# Shaping an antibody Fv against the MPN domain of CT0611

The target is the MPN domain of UPF0758 protein CT0611 from Chlorobaculum tepidum.

Target sequence: KVKGARDVFEYMKGRIPDETKEHLFVLFLSTKNQILRHETITIGTLTASLIHPREIFKAAIRESAHSIILVHNHPSGDVQPSNADKQVTSILKKAGDLLQIELLDHVIVGNNDWFSFRDHALL

Starting antibody Fv: VH: QVQLVQSGAEVKKPGASVKVSCKASGYTFDNYASHWVRQAPGQGLEWMGRINLSSGIAKYAPRLQDRVTMTRDTSTSTVYMELSSLRSEDTAVYYCARSGSGSPLAYWGQGTTVTVSS VL: DVVMTQSPLSLPVTLGQPASISCKSSQSFLEGYFDNYVHWFQQRPGQSPRRLIYKVSNRDSGVPDRFSGSGSGTDFTLKISRVEAEDVGVYYCMQTASPPYTFGQGTRLEIK

A model of the two together, with the target as the first chain:
Amino acid sequence: KVKGARDVFEYMKGRIPDETKEHLFVLFLSTKNQILRHETITIGTLTASLIHPREIFKAAIRESAHSIILVHNHPSGDVQPSNADKQVTSILKKAGDLLQIELLDHVIVGNNDWFSFRDHALL
Amino acid sequence: QVQLVQSGAEVKKPGASVKVSCKASGYTFDNYASHWVRQAPGQGLEWMGRINLSSGIAKYAPRLQDRVTMTRDTSTSTVYMELSSLRSEDTAVYYCARSGSGSPLAYWGQGTTVTVSS
Amino acid sequence: DVVMTQSPLSLPVTLGQPASISCKSSQSFLEGYFDNYVHWFQQRPGQSPRRLIYKVSNRDSGVPDRFSGSGSGTDFTLKISRVEAEDVGVYYCMQTASPPYTFGQGTRLEIK
């Protein structure tokens, strides 16, 4: 069960194949906030043009997810969001609201810390 | 050093509007949200709403949503709260506050007293 | 709206003694992603509020370690292990799990 961004950070430990590259993941969650599974969306520098809401939410529907969480790492270890990070979050938030599969958070993970969009009221 | 400096005290008549400013310094302005909280004399704290400083999208407390508007100007790092159709019960100290690591309302402005009297 | 109910509302304490403030929410947060989104603020006379504790138990930088928070579900507690003169003021809990965000009524701490 996921109760906040710290749990997301802990879940991702050891699950990023190559920490020298930026990875974006989506976590699919049950009605009880249990992680059903995660899926890699992109590898490499994140841009909004690489994000296809249709594919993400098709996967979410296939998994019968109640909600989703976005996670990505910054290889530098700096967890502050880029403009691309904010743009991607806005796009997927809007799509999730329409489909009633809520984007609960976007968590940027670093070496020993994280940035939560929800914690900073950016969601 | 994160600083939130608010505009000065205001005296208004019922029916008027007030616009309070909150100028931020010492951080990347649009990585955060800004909140407004008010406190009537001798009373507790009331959350009025928040604005996402990146998108400009605000969310307001339902009790106030018909009268409150929050905006920001990224070029001056300033957040604004405007309250219209003022009533005597709107007399309060108005605080801006910013989110921080781990949670909202980490940093607070000095407060702006708004007095509504006939 | 989630109602946050504090007790006691008035708390006279002898200097050097412990103090405890309870905050109870009208809804449990155990089932949500946001079950730890309860925070504590201190407002000294004539000053702006200051955050002491965020997410139940995390002490802010510069807050003395005599302050601690705990709780889950509907029941949350702020404790001061040894009250000092500068602790006089009003203490508020707040939830940010469900908009509109709401504060407790406040607990006035005084030295008797």
């Amino acid at each position: 069960k996921v109760k906040g961004a710290r749990d997301v950070f802990e879940y991702m430990k050891g699950r990023i194949p190559d920490e020298t590259k930026e990875h974006l993941f989506v976590l699919f969650l049950s009605t009880k906030n249990q992680i059903l599974r995660h899926e890699t969306i992109t590898i490499g520098t994140l841009t909004a043009s690489l994000i296809h809401p249709r594919e993400i939410f098709k996967a979410a529907i296939r998994e019968s997810a109640h909600s989703i969480i976005l996670v990505h790492n910054h290889p530098s270890g700096d967890v502050q969001p880029s403009n691309a990070d904010k743009q991607v979050t806005s796009i997927l938030k809007k799509a999730g609201d329409l489909l009633q599969i809520e984007l609960l958070d976007h968590v940027i993970v670093g070496n020993n810390d994280w940035f939560s969009f929800r914690d900073h009221a950016l969601l | 050093q994160v600083q939130l400096v608010q505009s000065g005290a205001e005296v208004k008549k019922p029916g008027a509007s007030v616009k309070v400013s909150c100028k931020a310094s010492g951080y990347t302005f649009d990585n955060y949200a800004s909140h407004w909280v008010r406190q009537a004399p001798g009373q507790g704290l009331e959350w009025m709403g928040r604005i996402n400083l990146s998108s400009g999208i605000a969310k307001y407390a339902p009790r106030l949503q018909d009268r409150v508007t929050m905006t920001r100007d990224t070029s001056t790092s300033t957040v604004y709260m405007e309250l219209s159709s003022l009533r005597s019960e709107d007399t309060a100290v108005y605080y801006c506050a910013r989110s921080g690591s781990g949670s909202p309302l980490a940093y607070w402005g000095q407060g702006t007293t708004v007095t509504v009297s006939s | 709206d989630v109602v946050m109910t504090q007790s006691p509302l008035s708390l006279p304490v002898t200097l050097g003694q412990p103090a405890s403030i309870s905050c109870k929410s009208s809804q449990s947060f155990l089932e949500g992603y946001f079950d730890n989104y309860v925070h504590w603020f201190q407002q000294r006379p004539g000053q702006s509020p200051r955050r002491l504790i965020y997410k139940v138990s995390n002490r802010d930088s510069g807050v003395p370690d005599r302050f601690s928070g705990s709780g889950s579900g509907t029941d949350f507690t702020l404790k001061i292990s040894r009250v000092e003169a500068e602790d006089v003021g009003v203490y508020y809990c707040m939830q940010t799990a469900s908009p509109p965000y709401t504060f407790g009524q406040g607990t006035r701490l005084e030295i008797k």

All structures and effects described here are computed predictions, and none is confirmed by experiment.

## CDR-H3 and its neighboring loops

The first variant carries H:p.Gly102His, at a glycine that only grazes Asp119. (H: and L: mark the binder's heavy and light chains, each numbered sequentially, and residues without a prefix are the target's.) It ranks better than the starting design and becomes the reference, the design that new variants are built on and compared with.

The histidine hydrogen-bonds to Asp113 and Trp114 and rests against the tryptophan. Its polar ring probably helps by reaching a surface that glycine cannot, even though H:Asp30 loses its salt bridge with Lys86.

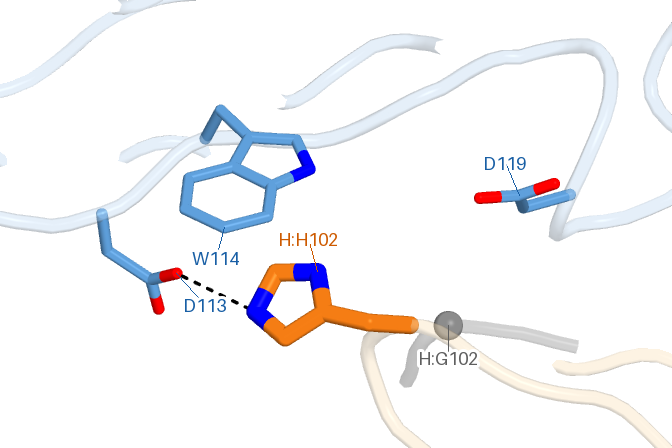
H:p.Gly102His near Asp113, Trp114 and Asp119, with the old residue in gray, the new one in orange and the target's residues in blue. Only one of the repeated predictions is pictured each time, with dashes for its possible hydrogen bonds; the text follows the consensus of the predictions, so the two can differ.

Next come H:p.Asn52Ile, H:p.Ser55Ala, H:p.His102Gly and L:p.Phe34Gly. In the reference, H:Asn52 hydrogen-bonds to the His120 backbone and lies against Ala121 and Leu122, H:Ser55 brushes Leu122, H:His102 holds Asp113 and Trp114, and L:Phe34 leans on Arg118. The variant probably ranks worse and is set aside.

H:Ile52 meets Leu122 and Leu123, H:Ala55 has no lasting contact, and L:Gly34 forms a backbone-to-backbone hydrogen bond with Lys3. Giving up the histidine's contacts is the likeliest cost.

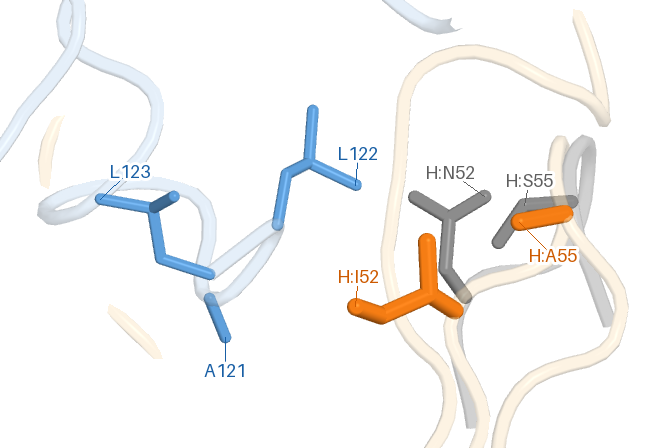
H:p.Asn52Ile and H:p.Ser55Ala near Ala121, Leu122 and Leu123, with the old binder overlaid on the new pose.

L:p.Phe34Gly appears again, now with L:p.Tyr37Asp, H:p.Ile57Thr and H:p.Ala106Gly. L:Phe34 rests on Arg118, L:Tyr37 contacts and hydrogen-bonds to Asp119, and neither heavy-chain residue touches the target consistently. Predicted affinity increases, and all four mutations enter the reference.

L:Gly34 again pairs with the Lys3 backbone, and L:Asp37 forms a salt bridge with Arg118, despite sitting near the like-charged Asp119. The heavy-chain positions still make no steady contact, so the light-chain pair is the more plausible source of the gain.

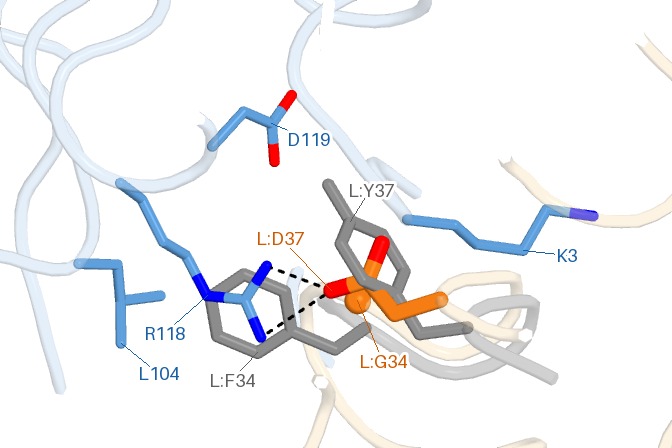
L:p.Tyr37Asp and L:p.Phe34Gly with Lys3, Leu104, Arg118 and Asp119.

Another variant combines H:p.Asn31His, H:p.Ala33Trp, H:p.Ser54Glu and L:p.Thr96Trp. H:Asn31 sits against Pro81 and hydrogen-bonds to Lys86, H:Ala33 rests on Ala121, H:Ser54 skims Lys86, and L:Thr96 skims Arg118. It is predicted to bind far worse and is dropped.

The binder can no longer be placed reliably, so there are no new contacts to interpret. Tryptophans in place of small residues may simply overfill the interface.

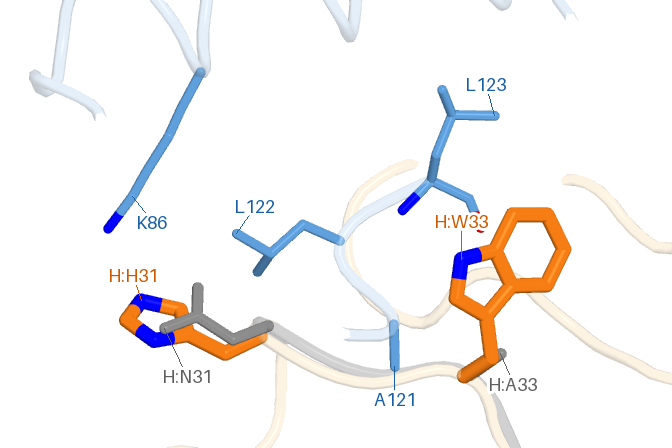
H:p.Asn31His and H:p.Ala33Trp near Lys86, Ala121, Leu122 and Leu123, with the old binder overlaid on the new pose.

H:p.Gly100Thr changes a CDR-H3 glycine that lightly touches His120. The predicted effect is strongly negative, so the glycine stays.

Threonine makes the same faint contact, while H:Asp30 lets go of Lys86 and H:Tyr32 loses a hydrogen bond to Gln80. Other contacts appear, including a salt bridge from L:Glu31 to Lys32. The loop may need a backbone shape that glycine allows and a branched side chain resists.

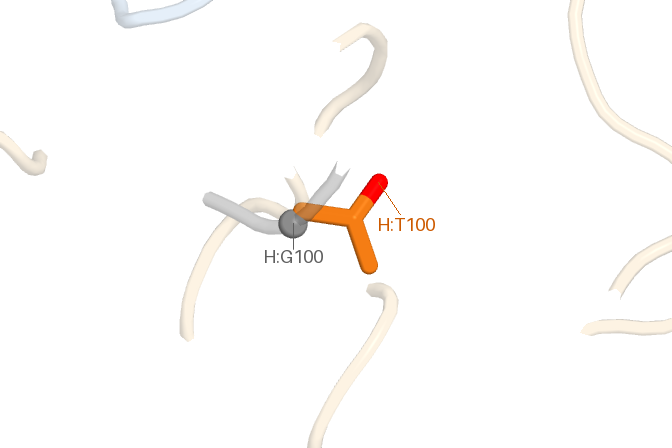
H:p.Gly100Thr, with no target residue close enough to be drawn.

## The rim around Lys3, Arg118 and Asp119

H:p.Pro104Thr and L:p.Asn36Asp alter residues that just reach Asp119 and Lys3, respectively. The pair ranks slightly better and is carried forward.

Both new residues remain at the margin, and H:Tyr32 gains contact with Phe115. A negative charge near Lys3 or a less constrained CDR-H3 could help, but the contacts offer no clear explanation.

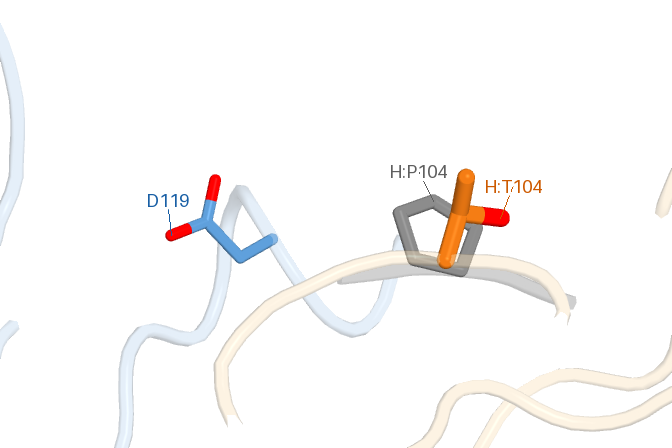
H:p.Pro104Thr beside Asp119.

In the light chain, L:p.Gly32Asn comes with L:p.Thr96Ala and L:p.Ala97Val. The glycine brushes Lys3 and Asn33, and both CDR-L3 residues brush Arg118. Predicted affinity is about unchanged, and the reference stands.

L:Asn32 stays peripheral, while the backbones of L:Ala96 and L:Val97 hydrogen-bond to Arg118. Losses elsewhere, such as the contact between H:Tyr32 and Phe115, may offset these bonds.

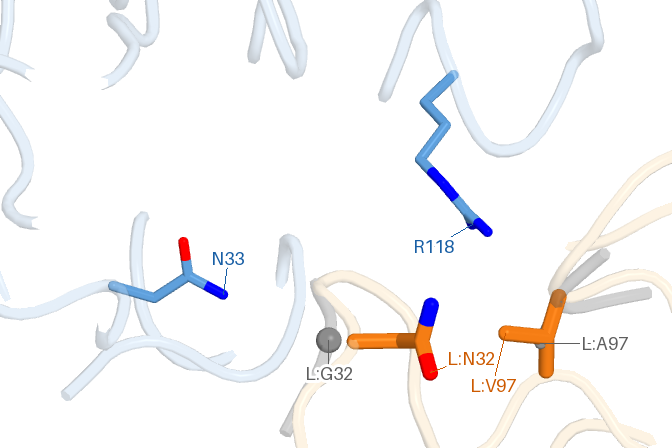
L:p.Gly32Asn and L:p.Ala97Val with Asn33 and Arg118.

The same L:p.Thr96Ala and L:p.Ala97Val, at the edge of Arg118, are then joined by L:p.Leu30Val, at a leucine with no stable target contact. This combination is computed to be slightly favorable and becomes the reference.

L:Val30 just reaches Lys3, the CDR-L3 pair only grazes Arg118, and the L:Glu31 backbone regains a hydrogen bond to Asn33. Comparison with the previous variant suggests a small benefit from adding L:Val30 or keeping L:Gly32, perhaps through the shape of CDR-L1.

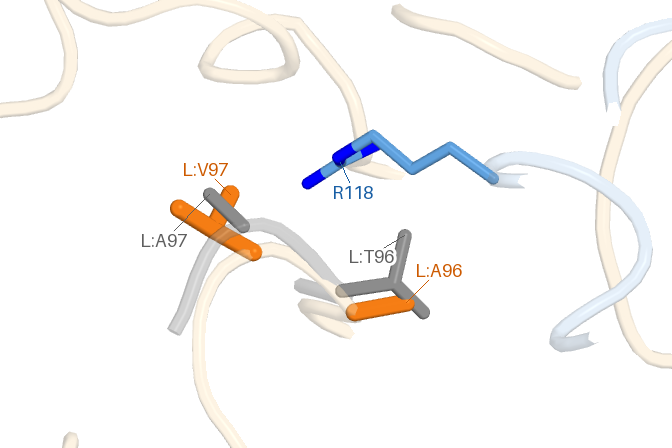
L:p.Ala97Val and L:p.Thr96Ala beside Arg118.

## CDR-H1 and CDR-L1 on the target surface

H:p.Tyr32Leu, H:p.Arg50Phe and L:p.Val97Asp arrive together. H:Tyr32 hydrogen-bonds to Gln80 and lies against Phe115 and His120, H:Arg50 rests on Ala121, and L:Val97 skims Arg118. Predicted affinity decreases sharply, and none of them is kept.

H:Leu32 retains only His120, H:Phe50 hardly reaches Ala121, and L:Asp97 finds no steady partner. Losing the tyrosine's ring and hydroxyl plausibly matters, though its share cannot be separated from the others.

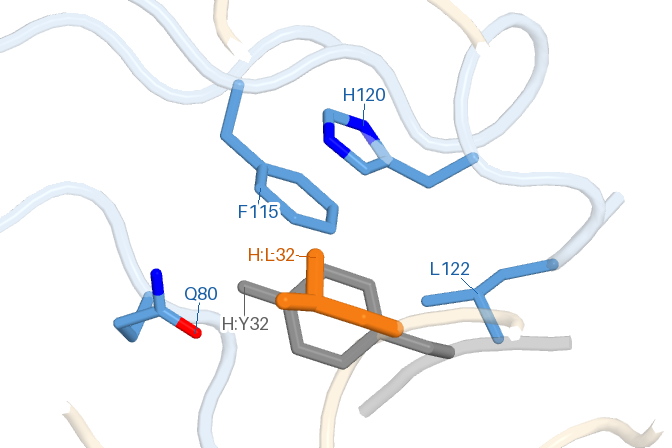
H:p.Tyr32Leu among Gln80, Phe115, His120 and Leu122.

H:p.Asp30Glu lengthens a residue that forms a salt bridge with Lys86 and also hydrogen-bonds to it through its own backbone. The variant ranks about the same, so aspartate remains.

Glutamate keeps the backbone bond but not the salt bridge. That ion pair appears to contribute little, which fits its loss in the favorable H:p.Gly102His variant.

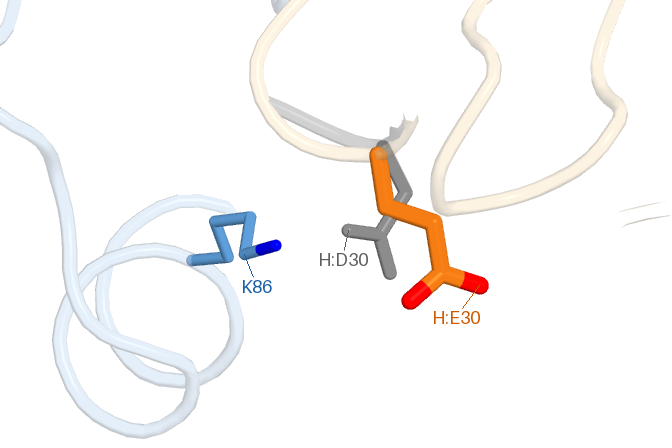
H:p.Asp30Glu beside Lys86.

The next variant carries H:p.Tyr32Trp, H:p.Ser54Glu and L:p.Tyr33Ile. H:Tyr32 engages Gln80, Phe115 and His120, and H:Ser54 grazes Lys86. L:Tyr33 nestles among Val2, Lys3, Gly4, Ile69, Leu104, Asp105 and Arg118, hydrogen-bonding to Asp105 and the Ala5 backbone. The set is computed to be highly unfavorable and is discarded.

H:Trp32 keeps its neighbors but loses the Gln80 hydrogen bond, and H:Glu54 lies against Lys86. L:Ile33 still touches Val2, Lys3, Leu104 and Arg118 but no longer reaches Gly4, Ala5, Ile69 or Asp105. The partly emptied pocket is a likely cost, although the heavy-chain mutations may add to it.

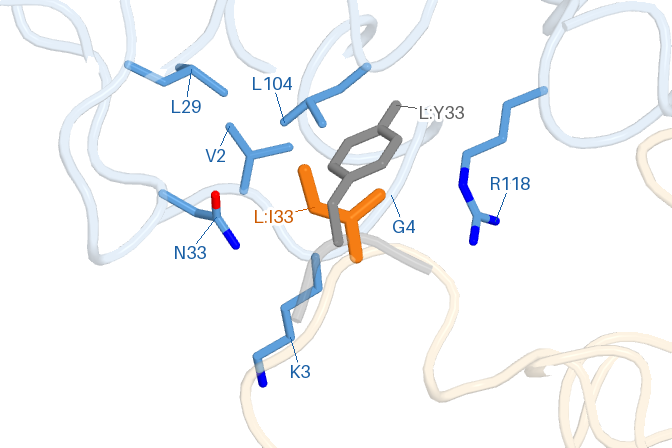
L:p.Tyr33Ile among Val2, Lys3, Gly4, Asn33, Leu104 and Arg118.

H:p.Ala33Leu enlarges the small residue that sits on Ala121. This single mutation ranks far worse, and alanine is retained.

Leucine touches both His120 and Ala121, but H:Arg50 loses Ala121 and H:Asp30 loses Lys86. The extra bulk probably pushes the surrounding loops out of their close fit.

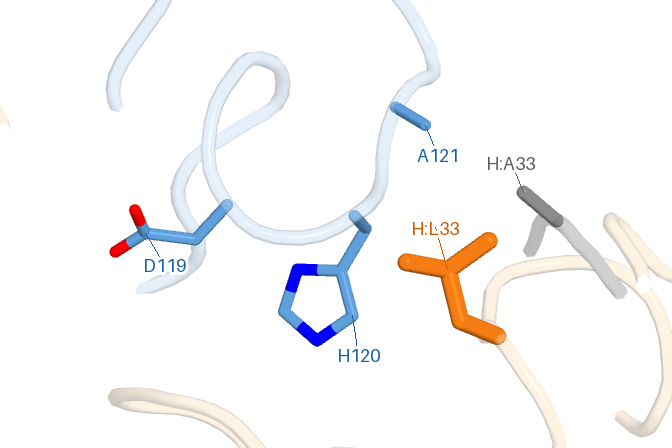
H:p.Ala33Leu with Asp119, His120 and Ala121.

H:p.Thr104Pro and L:p.Gly34Phe restore two starting residues. In the reference, H:Thr104 lightly touches Asp119 and L:Gly34 pairs with the Lys3 backbone. The variant is predicted to bind far worse, leaving the reference in place.

Proline makes the same faint contact as threonine, while phenylalanine trades the Lys3 bond for contact with Arg118. Glycine's flexibility may be what lets the two backbones meet, but the proline could share the responsibility.

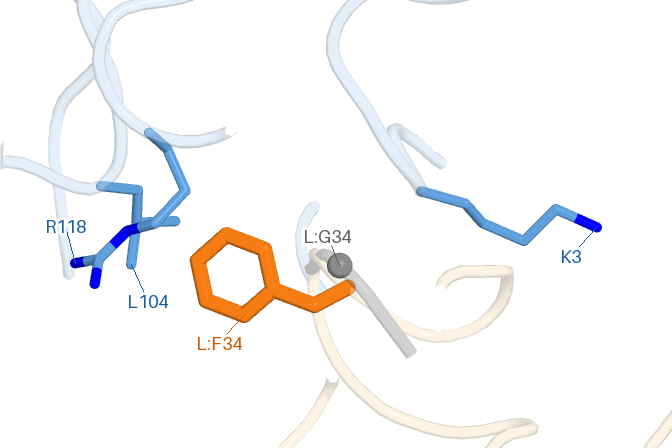
L:p.Gly34Phe with Lys3, Leu104 and Arg118.

L:p.Tyr33Asn changes only the tyrosine that lies among Val2, Ile69 and Leu104 and bonds to Ala5 and Asp105. The predicted effect is negative, so tyrosine stays.

Asparagine merely brushes the target's Lys3, Asn33 and Arg118, and L:Asp35 gains a salt bridge with Lys3. The amide is presumably too short to reach the hydroxyl's partners and too small and polar to replace the ring.

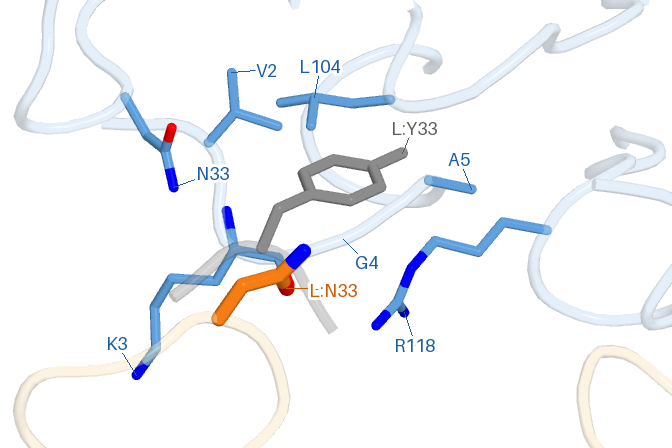
L:p.Tyr33Asn among Val2, Lys3, Gly4, Ala5, Asn33, Leu104 and Arg118.

H:p.Ala33Asn puts a polar side chain where alanine rests on Ala121. Predicted affinity decreases greatly, and the mutation is not kept.

Asparagine stays against Ala121 and hydrogen-bonds to the His120 and Ala121 backbones. Meanwhile, H:Asn31 loses its bond to Gln80 and L:Asp37 its salt bridge with Arg118. Since leucine is also unfavorable here, size looks like a bigger obstacle than polarity.

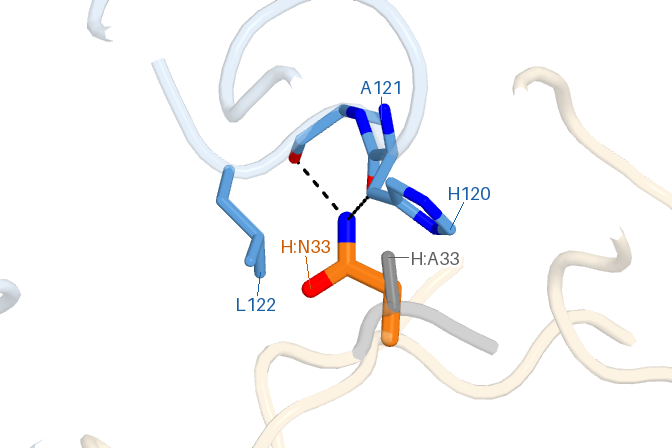
H:p.Ala33Asn with His120, Ala121 and Leu122.

H:p.Asp30Tyr, H:p.Ser54Tyr and H:p.Thr104Asn replace the aspartate bonded to Lys86, a serine grazing that lysine, and a threonine grazing Asp119. The variant ranks worse and is set aside.

H:Tyr30 hardly touches Lys86, H:Tyr54 lies against Asn83 and Lys86, and H:Asn104 skims Asp119, His120 and Ala121. Unlike H:Glu30, H:Tyr30 gives up the backbone bond to Lys86 as well as the salt bridge. That may contribute, though no mutation is isolated here.

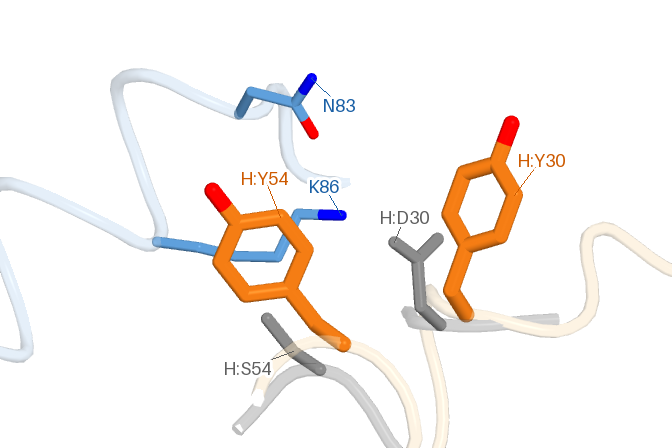
H:p.Ser54Tyr and H:p.Asp30Tyr with Asn83 and Lys86.

## The whole interface

The best design overall is the reference established by L:p.Leu30Val, L:p.Thr96Ala and L:p.Ala97Val. It also carries H:p.Ile57Thr, H:p.Gly102His, H:p.Pro104Thr, H:p.Ala106Gly, L:p.Phe34Gly, L:p.Asn36Asp and L:p.Tyr37Asp. It ranks far better than the start, and its interface is predicted with confidence.

Final sequence: VH: QVQLVQSGAEVKKPGASVKVSCKASGYTFDNYASHWVRQAPGQGLEWMGRINLSSGTAKYAPRLQDRVTMTRDTSTSTVYMELSSLRSEDTAVYYCARSGSHSTLGYWGQGTTVTVSS VL: DVVMTQSPLSLPVTLGQPASISCKSSQSFVEGYGDDDVHWFQQRPGQSPRRLIYKVSNRDSGVPDRFSGSGSGTDFTLKISRVEAEDVGVYYCMQAVSPPYTFGQGTRLEIK

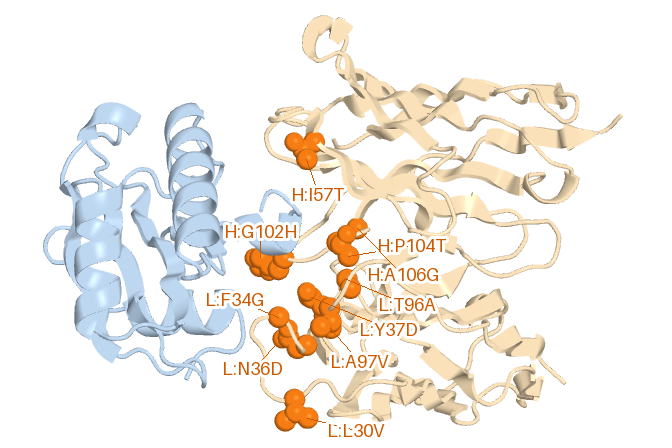
The final complex, with the target in pale blue, the binder in pale orange and the side chains that differ from the start as orange spheres.

On the light chain, the predictions favor an aromatic ring with a hydrogen-bonding tip at L:Tyr33, filling the pocket by Val2, Ile69 and Leu104 and reaching Ala5 and Asp105. They also favor a flexible L:Gly34 against the Lys3 backbone and an acidic L:Asp37 facing Arg118, although neither is tested alone. L:Lys55 supplies a positive partner for Asp119.

On the heavy chain, the clearest predicted gain is the polar ring of H:His102 against Asp113 and Trp114. H:Asn31, H:Tyr32 and H:Ser99 add hydrogen bonds and close contact around Gln80, Lys86, Phe115 and His120, while either acidic residue serves at H:30.

The predictions argue against enlarging H:Ala33 or H:Gly100 and against shortening L:Tyr33. Less directly, they also discourage replacing H:Tyr32 or putting a large residue at H:54. Added contacts appear to help against this target only when the surrounding loops keep their fit.